# Side-chain changes in a nanobody designed against a LytTR-type domain

The target was an HTH LytTR-type domain-containing protein from Runella sp., possibly represented here by a single domain. The site centered on the target segment from leucine and threonine in a loop through a short strand, with neighboring loops and charged residues around it. Every structure and every effect on binding described here was computed, not measured.

Target sequence: MNSFVTPLLNTAFPNYLSVLGGRHKIRFDEITLIEGQRNYTLFKCIDATQILTSKSLSWYQKCLPPYLFRVHKSYFVNLTFIVAFDGETIQLANGQRVVVSRRRRSAVRRLVRLS

Starting nanobody (VHH): QVQLQESGGGLVQAGGSLRLSCAASGNTSNIYYRGWYRQAPGKEREFVAGILSRGYTNYADSVKGRFTISRDNAKNTVYLQMNSLKPEDTAVYYCAVLVLINPVLGIGKAYWGQGTQVTVSS

In silico complex, binder last:
């Protein structure tokens, strides 16, 4: 980039995800990890905020920006918060570790190497 | 193209304090996150503290109330004030930053310092 930095949320997606019937708004660019738990989804944010919703992980997939990337049947990670990847496990900026499913490891490696 | 230089490590007795510094140089305008991590012998590197460019801070549970992260934007430097040190805090401490490379594709890159040793004697 040789001019001004464009904000992460200056894309075709809204700046936030509205959950719990509109009572909570979660900034996409501050989500680090989205975890599926059977019929529930847990959103984890960089400021340690956690929001549990009653929808499954797959329900959210179509409304997420591409940098919230599915790395496992149970996890989406924010690619911009990856600090390390050893080929199997992602370390996120806030210390969380996320296992990448075997079939997704090559894709994650390519995404991390592009940076 | 960011270079990081940590300083402030050393030997200190339990209960003591140290202040770590991490100065960033190079193309620093797109840093959105700065963090401290540590690695003890035989253990995996673990998160200690982080600060988002918007000012939010986050801490590992093992250091909350004892460690404080702060920054000086004019000096491109992040600090870790470590109080009430315990032998369990003994580790090599690493600074890391996240730099936004492509905001449309969500591409960021992590840069790491070389580390500074902190040894807490009992």

Numbering is sequential along each chain, rather than by an antibody scheme. The starting binder covered target Ile46, Thr80, Phe81, Val83 and Ala93, formed salt bridges to target Glu30 and Arg97, and extended CDR3 to the target's terminal Ser115. Each step mutated the reference, meaning the best design so far, and was compared with it.

## CDR3 and the edge of CDR2

The first step changed binder Leu100 to Arg, at a CDR3 position with no persistent target contact. The mutation was computed to be neutral and was not kept. Arginine found no lasting partner either, so its charge probably had little to act on.

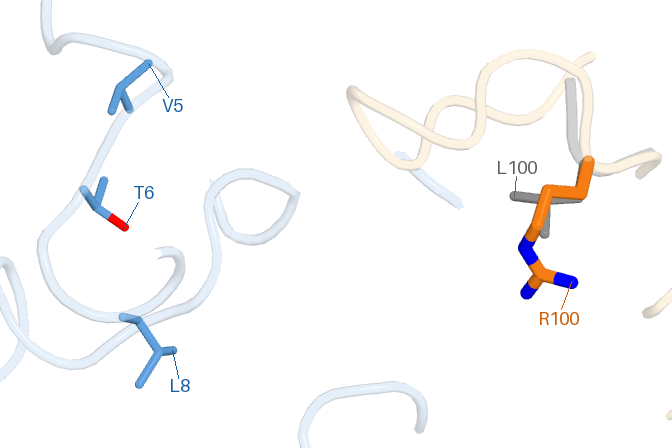
Leu100 to Arg near target Val5, Thr6 and Leu8, with the old side chain gray, the new one orange and target residues blue. Throughout, dashed lines are the polar contacts of just the one model drawn; the description keeps to bonds found in a majority of the models.

Next, CDR3 Ile107 was changed to Lys and Lys109 to Ser; both had rested against target Ser115. The pair made no appreciable computed difference, and the reference stood. Lys107 reached target Leu114 and hydrogen-bonded to the backbone of target Leu111, but Ser109 lost contact and binder Gly108 gave up its backbone bond to Ser115. Gains and losses may have canceled.

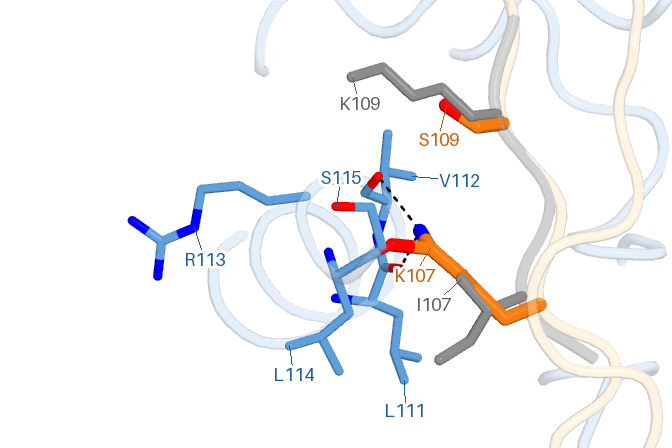
Ile107 to Lys and Lys109 to Ser beside target residues Leu111 through Ser115.

Asn58 to Thr in CDR2 was combined with Leu100 to His. Asn58 had only grazed target Ile46, Ala48 and Asn94, and Leu100 had no stable partner. The computed effect was negligible, and neither was retained. The pose shifted and binder Tyr33 left target Ile46, while Thr58 just brushed Ile46 and His100 remained free. Both positions appeared peripheral.

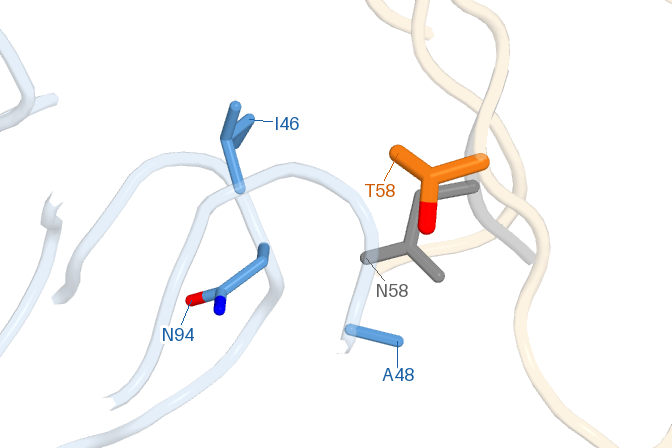
Asn58 to Thr near target Ile46, Ala48 and Asn94.

The following step changed Gly108 to Ser and Lys109 to Arg. The glycine backbone had hydrogen-bonded to target Ser115, against which the lysine lay. This pair was computed to be favorable and became the reference. Both interactions survived, and Ser108 also met target Thr80 and hydrogen-bonded to its backbone. A small polar side chain plausibly filled space left by glycine, although neither mutation was tested alone.

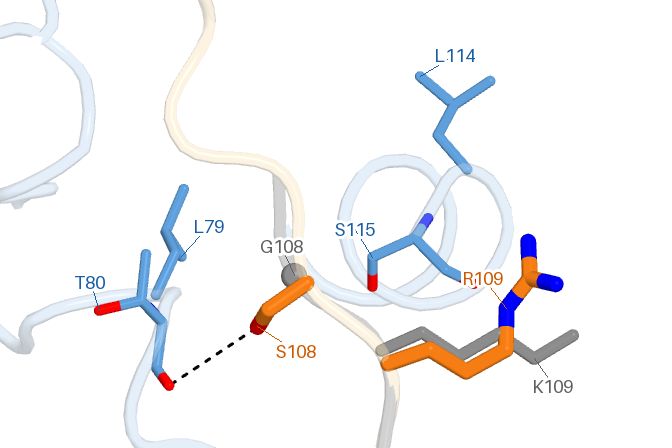
Gly108 to Ser and Lys109 to Arg with target Leu79, Thr80, Leu114 and Ser115.

Binder Asn58, in light contact with target Ile46 and Asn94, was then changed to Asp. The mutation was computed to be favorable and was carried forward. The contacts did not explain this: Asp58 merely skimmed Asn94, while binder Tyr37 lost its packing with target Val83 and binder Phe47 with target Ala93.

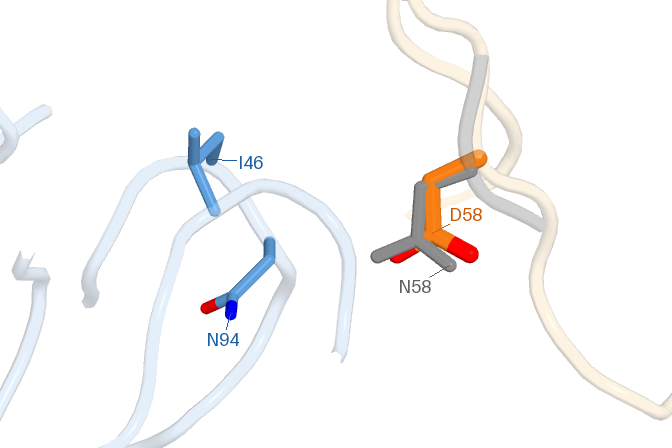
Asn58 to Asp near target Ile46 and Asn94.

## The Phe81 patch and its borders

Leu52 to Phe in CDR2 was paired with Leu98 to Tyr in CDR3. Both leucines lay against target Phe81, with Leu52 also touching target Ile46 and Leu98 target Val83. Computed to be strongly unfavorable, the pair was discarded. No reliable binding arrangement emerged. Aromatic rings may have overcrowded a patch that leucines fitted, though either mutation could have been responsible.

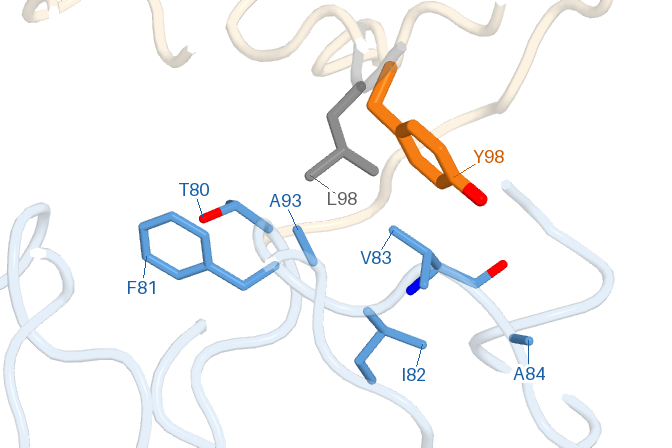
Leu98 to Tyr with target Thr80 through Ala84 and Ala93.

The next mutations were Tyr56 to Thr in CDR2 and Ala110 to Val in CDR3. Tyr56 had covered target Ile46 and Asp47 and hydrogen-bonded to the Asp47 backbone; Ala110 had touched target Val83. The computed result was essentially unchanged, so the reference remained. Thr56 kept only the Asp47 packing, and Val110 stayed on Val83. Binder Tyr33 and Leu52 gained packing, perhaps offsetting the hydrogen bonds to the target that binder Tyr33, Arg45 and Trp112 lost.

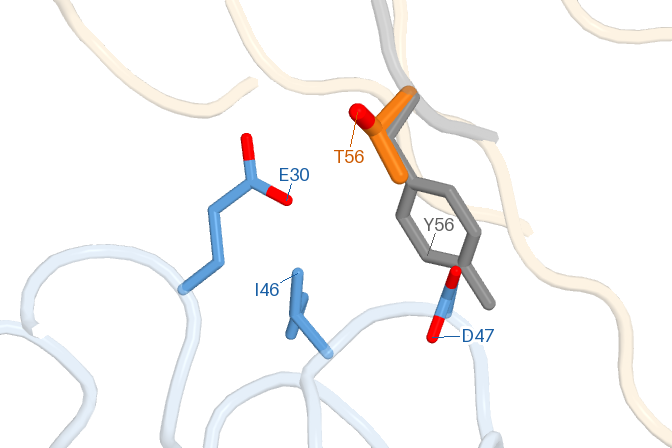
Tyr56 to Thr with target Glu30, Ile46 and Asp47, the old binder overlaid on the new pose.

CDR3 Pro103, which scarcely reached target Tyr67, was changed to Leu. This was computed to be neutral and was not adopted. Leucine settled against Tyr67 and binder Tyr33 gained contact with target Ile46, but the added packing may have been balanced by the loss of proline's rigidity.

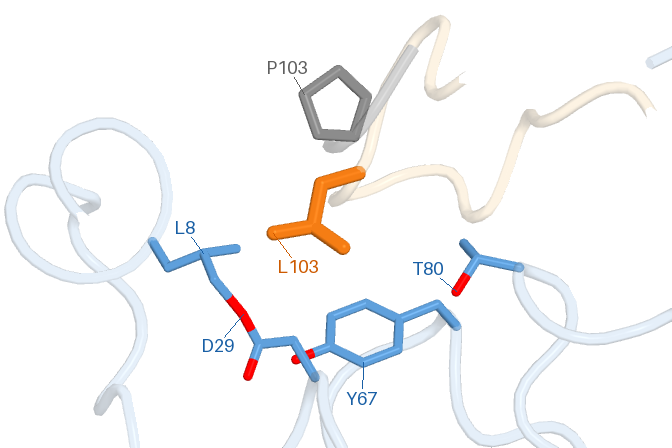
Pro103 to Leu near target Leu8, Asp29, Tyr67 and Thr80.

Ser108 to Tyr and Arg109 to Gln followed. Ser108 had sat against target Thr80, and both residues had hydrogen-bonded to target Ser115, which Arg109 also lay along. The combination was computed to be highly unfavorable and was dropped. The complex could not be modeled with confidence. Tyrosine may have been too large for the space beside Thr80, and the loss of arginine may have contributed.

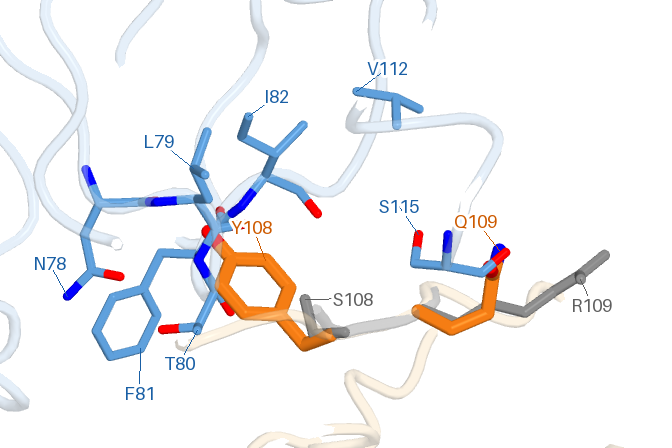
Ser108 to Tyr and Arg109 to Gln, overlaid on the earlier pose, with target Asn78 through Ile82, Val112 and Ser115.

Another step changed Leu98 to Asp and Arg109 to Glu, replacing residues that met target Phe81 and Val83, and target Ser115, respectively. A large unfavorable effect was computed, and the reference was kept. The binder took a different pose, with Asp98 beside target Thr11 to Phe13 and Glu109 hydrogen-bonded to target Asn10. Burying a carboxylate against the original hydrophobic patch would probably have been costly, although the charge reversal at 109 could also have mattered.

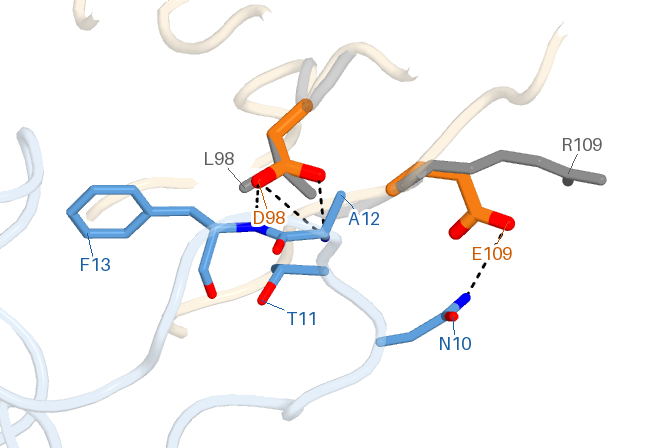
Leu98 to Asp and Arg109 to Glu with target Asn10 through Phe13, the old binder overlaid on the new pose.

CDR1 Tyr32 was changed to Asn. The tyrosine had lain across target Thr80 and Phe81 and hydrogen-bonded to the Thr80 backbone. By itself, this mutation was computed to be strongly unfavorable, and it was rejected. Asn32 made no lasting contact, and new interactions from binder Phe47, Ile101 and Gly106 did not compensate. Asparagine apparently lacked both the reach and the aromatic surface needed here.

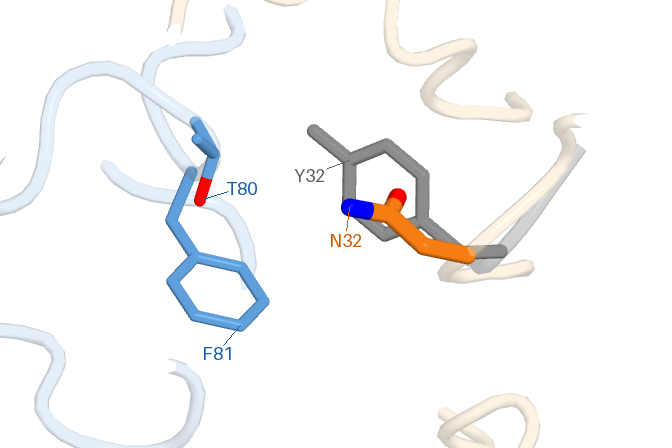
Tyr32 to Asn beside target Thr80 and Phe81.

## The CDR3 tip and the Ile46 loop

Val104 to Ile altered a CDR3 residue that lightly touched target Leu9, Pro66 and Tyr67. It had no clear computed effect and was left out. Isoleucine still only brushed Pro66 and Tyr67, suggesting that the extra carbon buried little surface.

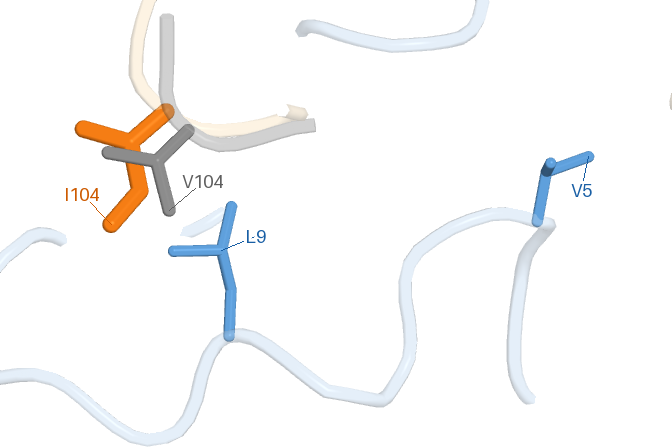
Val104 to Ile near target Val5 and Leu9.

Tyr56 to Thr was then combined with Gly106 to Arg in CDR3. Tyr56 had engaged target Ile46 and Asp47, whereas Gly106 had grazed target Tyr67, Leu79 and Thr80. The pair was computed to be about neutral, and the reference did not change. Arg106 lay against Tyr67, and binder Tyr33, Tyr37 and Phe47 gained packing. These additions may have balanced the Ile46 contact and Asp47 hydrogen bond that Thr56 lacked.

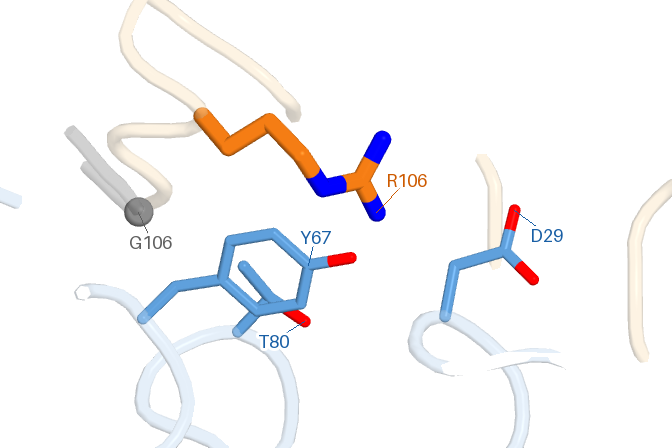
Gly106 to Arg with target Asp29, Tyr67 and Thr80.

Leu52 to Ile was tested with Ile107 to Ser. Leu52 had bridged target Ile46 and Phe81, and Ile107 had adjoined target Ser115. The step was computed to be unfavorable and was not retained. Ser107 still touched Ser115, but Ile52 reached only Ile46. The altered branching may have cost useful Phe81 packing, though the smaller residue at 107 could have shared responsibility.

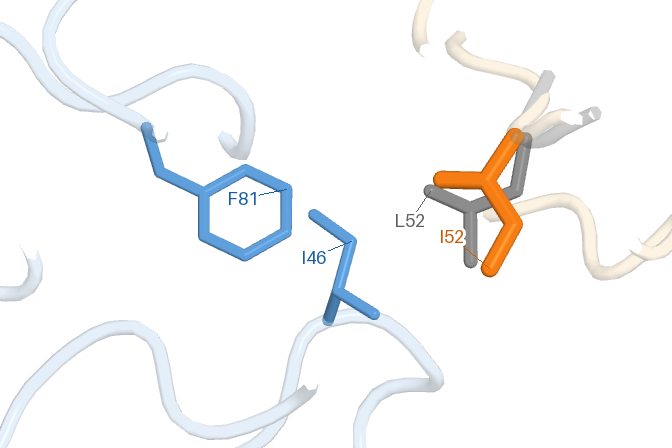
Leu52 to Ile beside target Ile46 and Phe81.

In the next step, CDR1 Tyr33 was changed to Trp and Gly106 to Arg. Tyr33 had contacted target Ala93 and hydrogen-bonded to its backbone; Gly106 had been marginally close to target Tyr67, Leu79 and Thr80. Together they were computed to be favorable, giving a new reference. Trp33 lost the hydrogen bond but spanned target Ile46 and Ala93, and binder Tyr37 regained target Val83. Arg106 lay against Tyr67 and now formed a salt bridge with target Asp29. Broader hydrophobic coverage and charge pairing were both plausible contributors, and the step did not separate them.

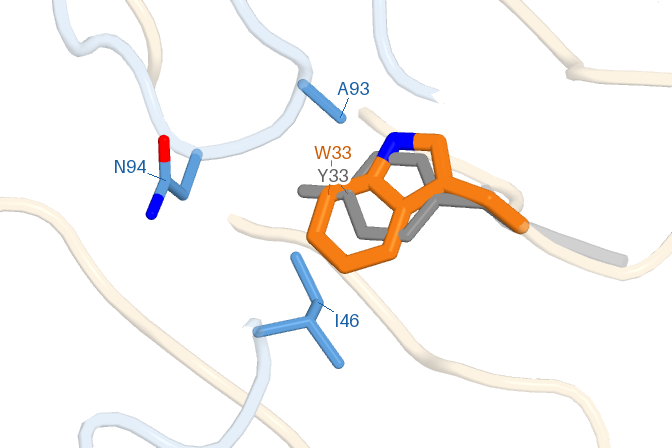
Tyr33 to Trp with target Ile46, Ala93 and Asn94.

Val104 to Lys and Ser108 to Val were introduced together. Val104 now had no consistent target contact, while Ser108 rested on target Thr80. The computed effect was strongly unfavorable, and both were discarded. The contacts offered little explanation: Lys104 remained free, and Val108 touched Thr80 and made a backbone hydrogen bond to target Ser115. A branched side chain at 108 might have strained the loop.

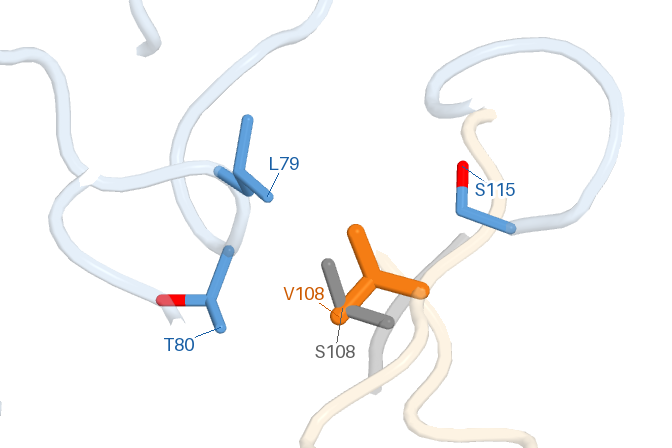
Ser108 to Val with target Leu79, Thr80 and Ser115.

Within CDR1, Tyr32 was changed to Trp and Trp33 to Leu. The former had engaged target Thr80 and Phe81, the latter target Ile46 and Ala93. This pair was computed to be very unfavorable, leaving the reference in place. No dependable pose was obtained. Tryptophan at 32 lacked tyrosine's hydroxyl and may have fitted poorly, while leucine at 33 offered less surface; their shares could not be distinguished.

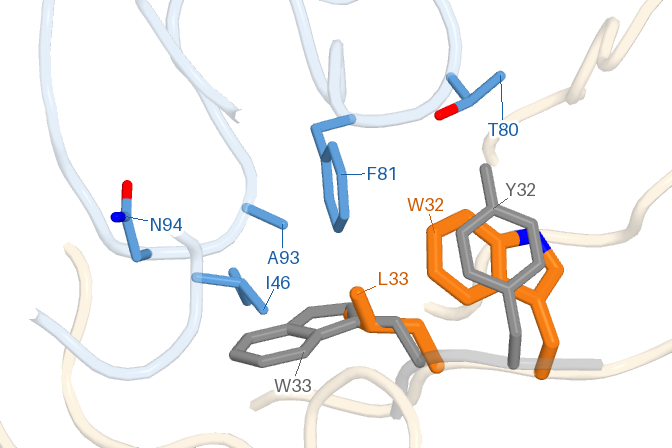
Tyr32 to Trp and Trp33 to Leu with target Ile46, Thr80, Phe81, Ala93 and Asn94.

Binder Tyr56, which lay against target Asp47 and hydrogen-bonded to its backbone, was changed to Asn. The mutation was computed to be unfavorable and was not kept. Asn56 lost steady contact with the target. Threonine had preserved the Asp47 packing in both neutral pairs, so that packing may have mattered more than the hydrogen bond.

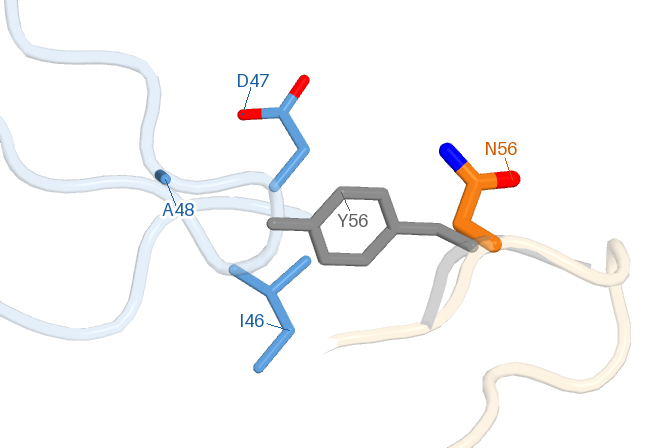
Tyr56 to Asn near target Ile46, Asp47 and Ala48.

## The complete interface

The best design carried Tyr33 to Trp, Asn58 to Asp, Gly106 to Arg, Gly108 to Ser and Lys109 to Arg. It was computed to be far more favorable than the starting nanobody, with a confidently predicted interface.

Final sequence: QVQLQESGGGLVQAGGSLRLSCAASGNTSNIYWRGWYRQAPGKEREFVAGILSRGYTDYADSVKGRFTISRDNAKNTVYLQMNSLKPEDTAVYYCAVLVLINPVLRISRAYWGQGTQVTVSS

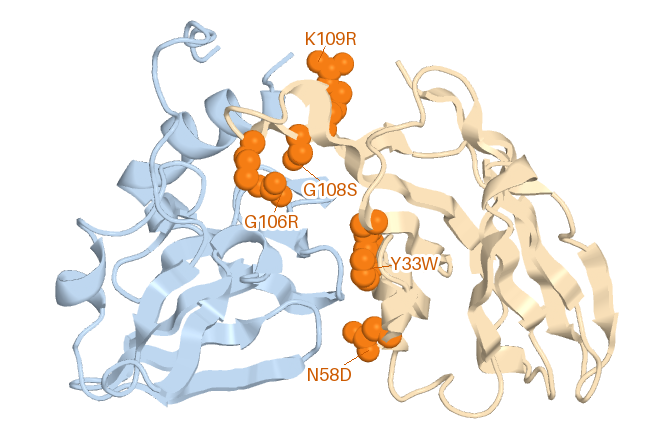
The final complex, with the target pale blue, the binder pale orange and side chains that differ from the start as orange spheres.

The predictions favored hydrophobic coverage of target Ile46, Phe81, Val83 and Ala93, together with hydrogen bonds to the exposed target backbone. Binder Tyr32 had the clearest individual support, supplying a ring and a polar tip at target Thr80 and Phe81. The preferred design also had tryptophan at 33, leucines at 52 and 98, and tyrosine at 56 against target Asp47. Framework Tyr37, Arg45, Phe47 and Trp112 completed this surface but were never mutated.

At the rim, the favored design matched charges: binder Arg106 with target Asp29, binder Arg54 with target Glu30 and Asp47, and binder Glu44 with target Arg97. A small serine at binder 108 and arginine at 109 suited target Thr80 and Ser115, while aspartate at 58 was preferred for reasons the contacts did not reveal. Binder positions 100 and 103 were indifferent to the replacements tried.

The predictions argued against asparagine at binder 32 or 56. On the weaker evidence of paired mutations, they also argued against replacing the leucines at 52 and 98, placing acidic residues at 98 and 109, enlarging 108 beyond serine, or altering the aromatic pair at 32 and 33 to tryptophan and leucine.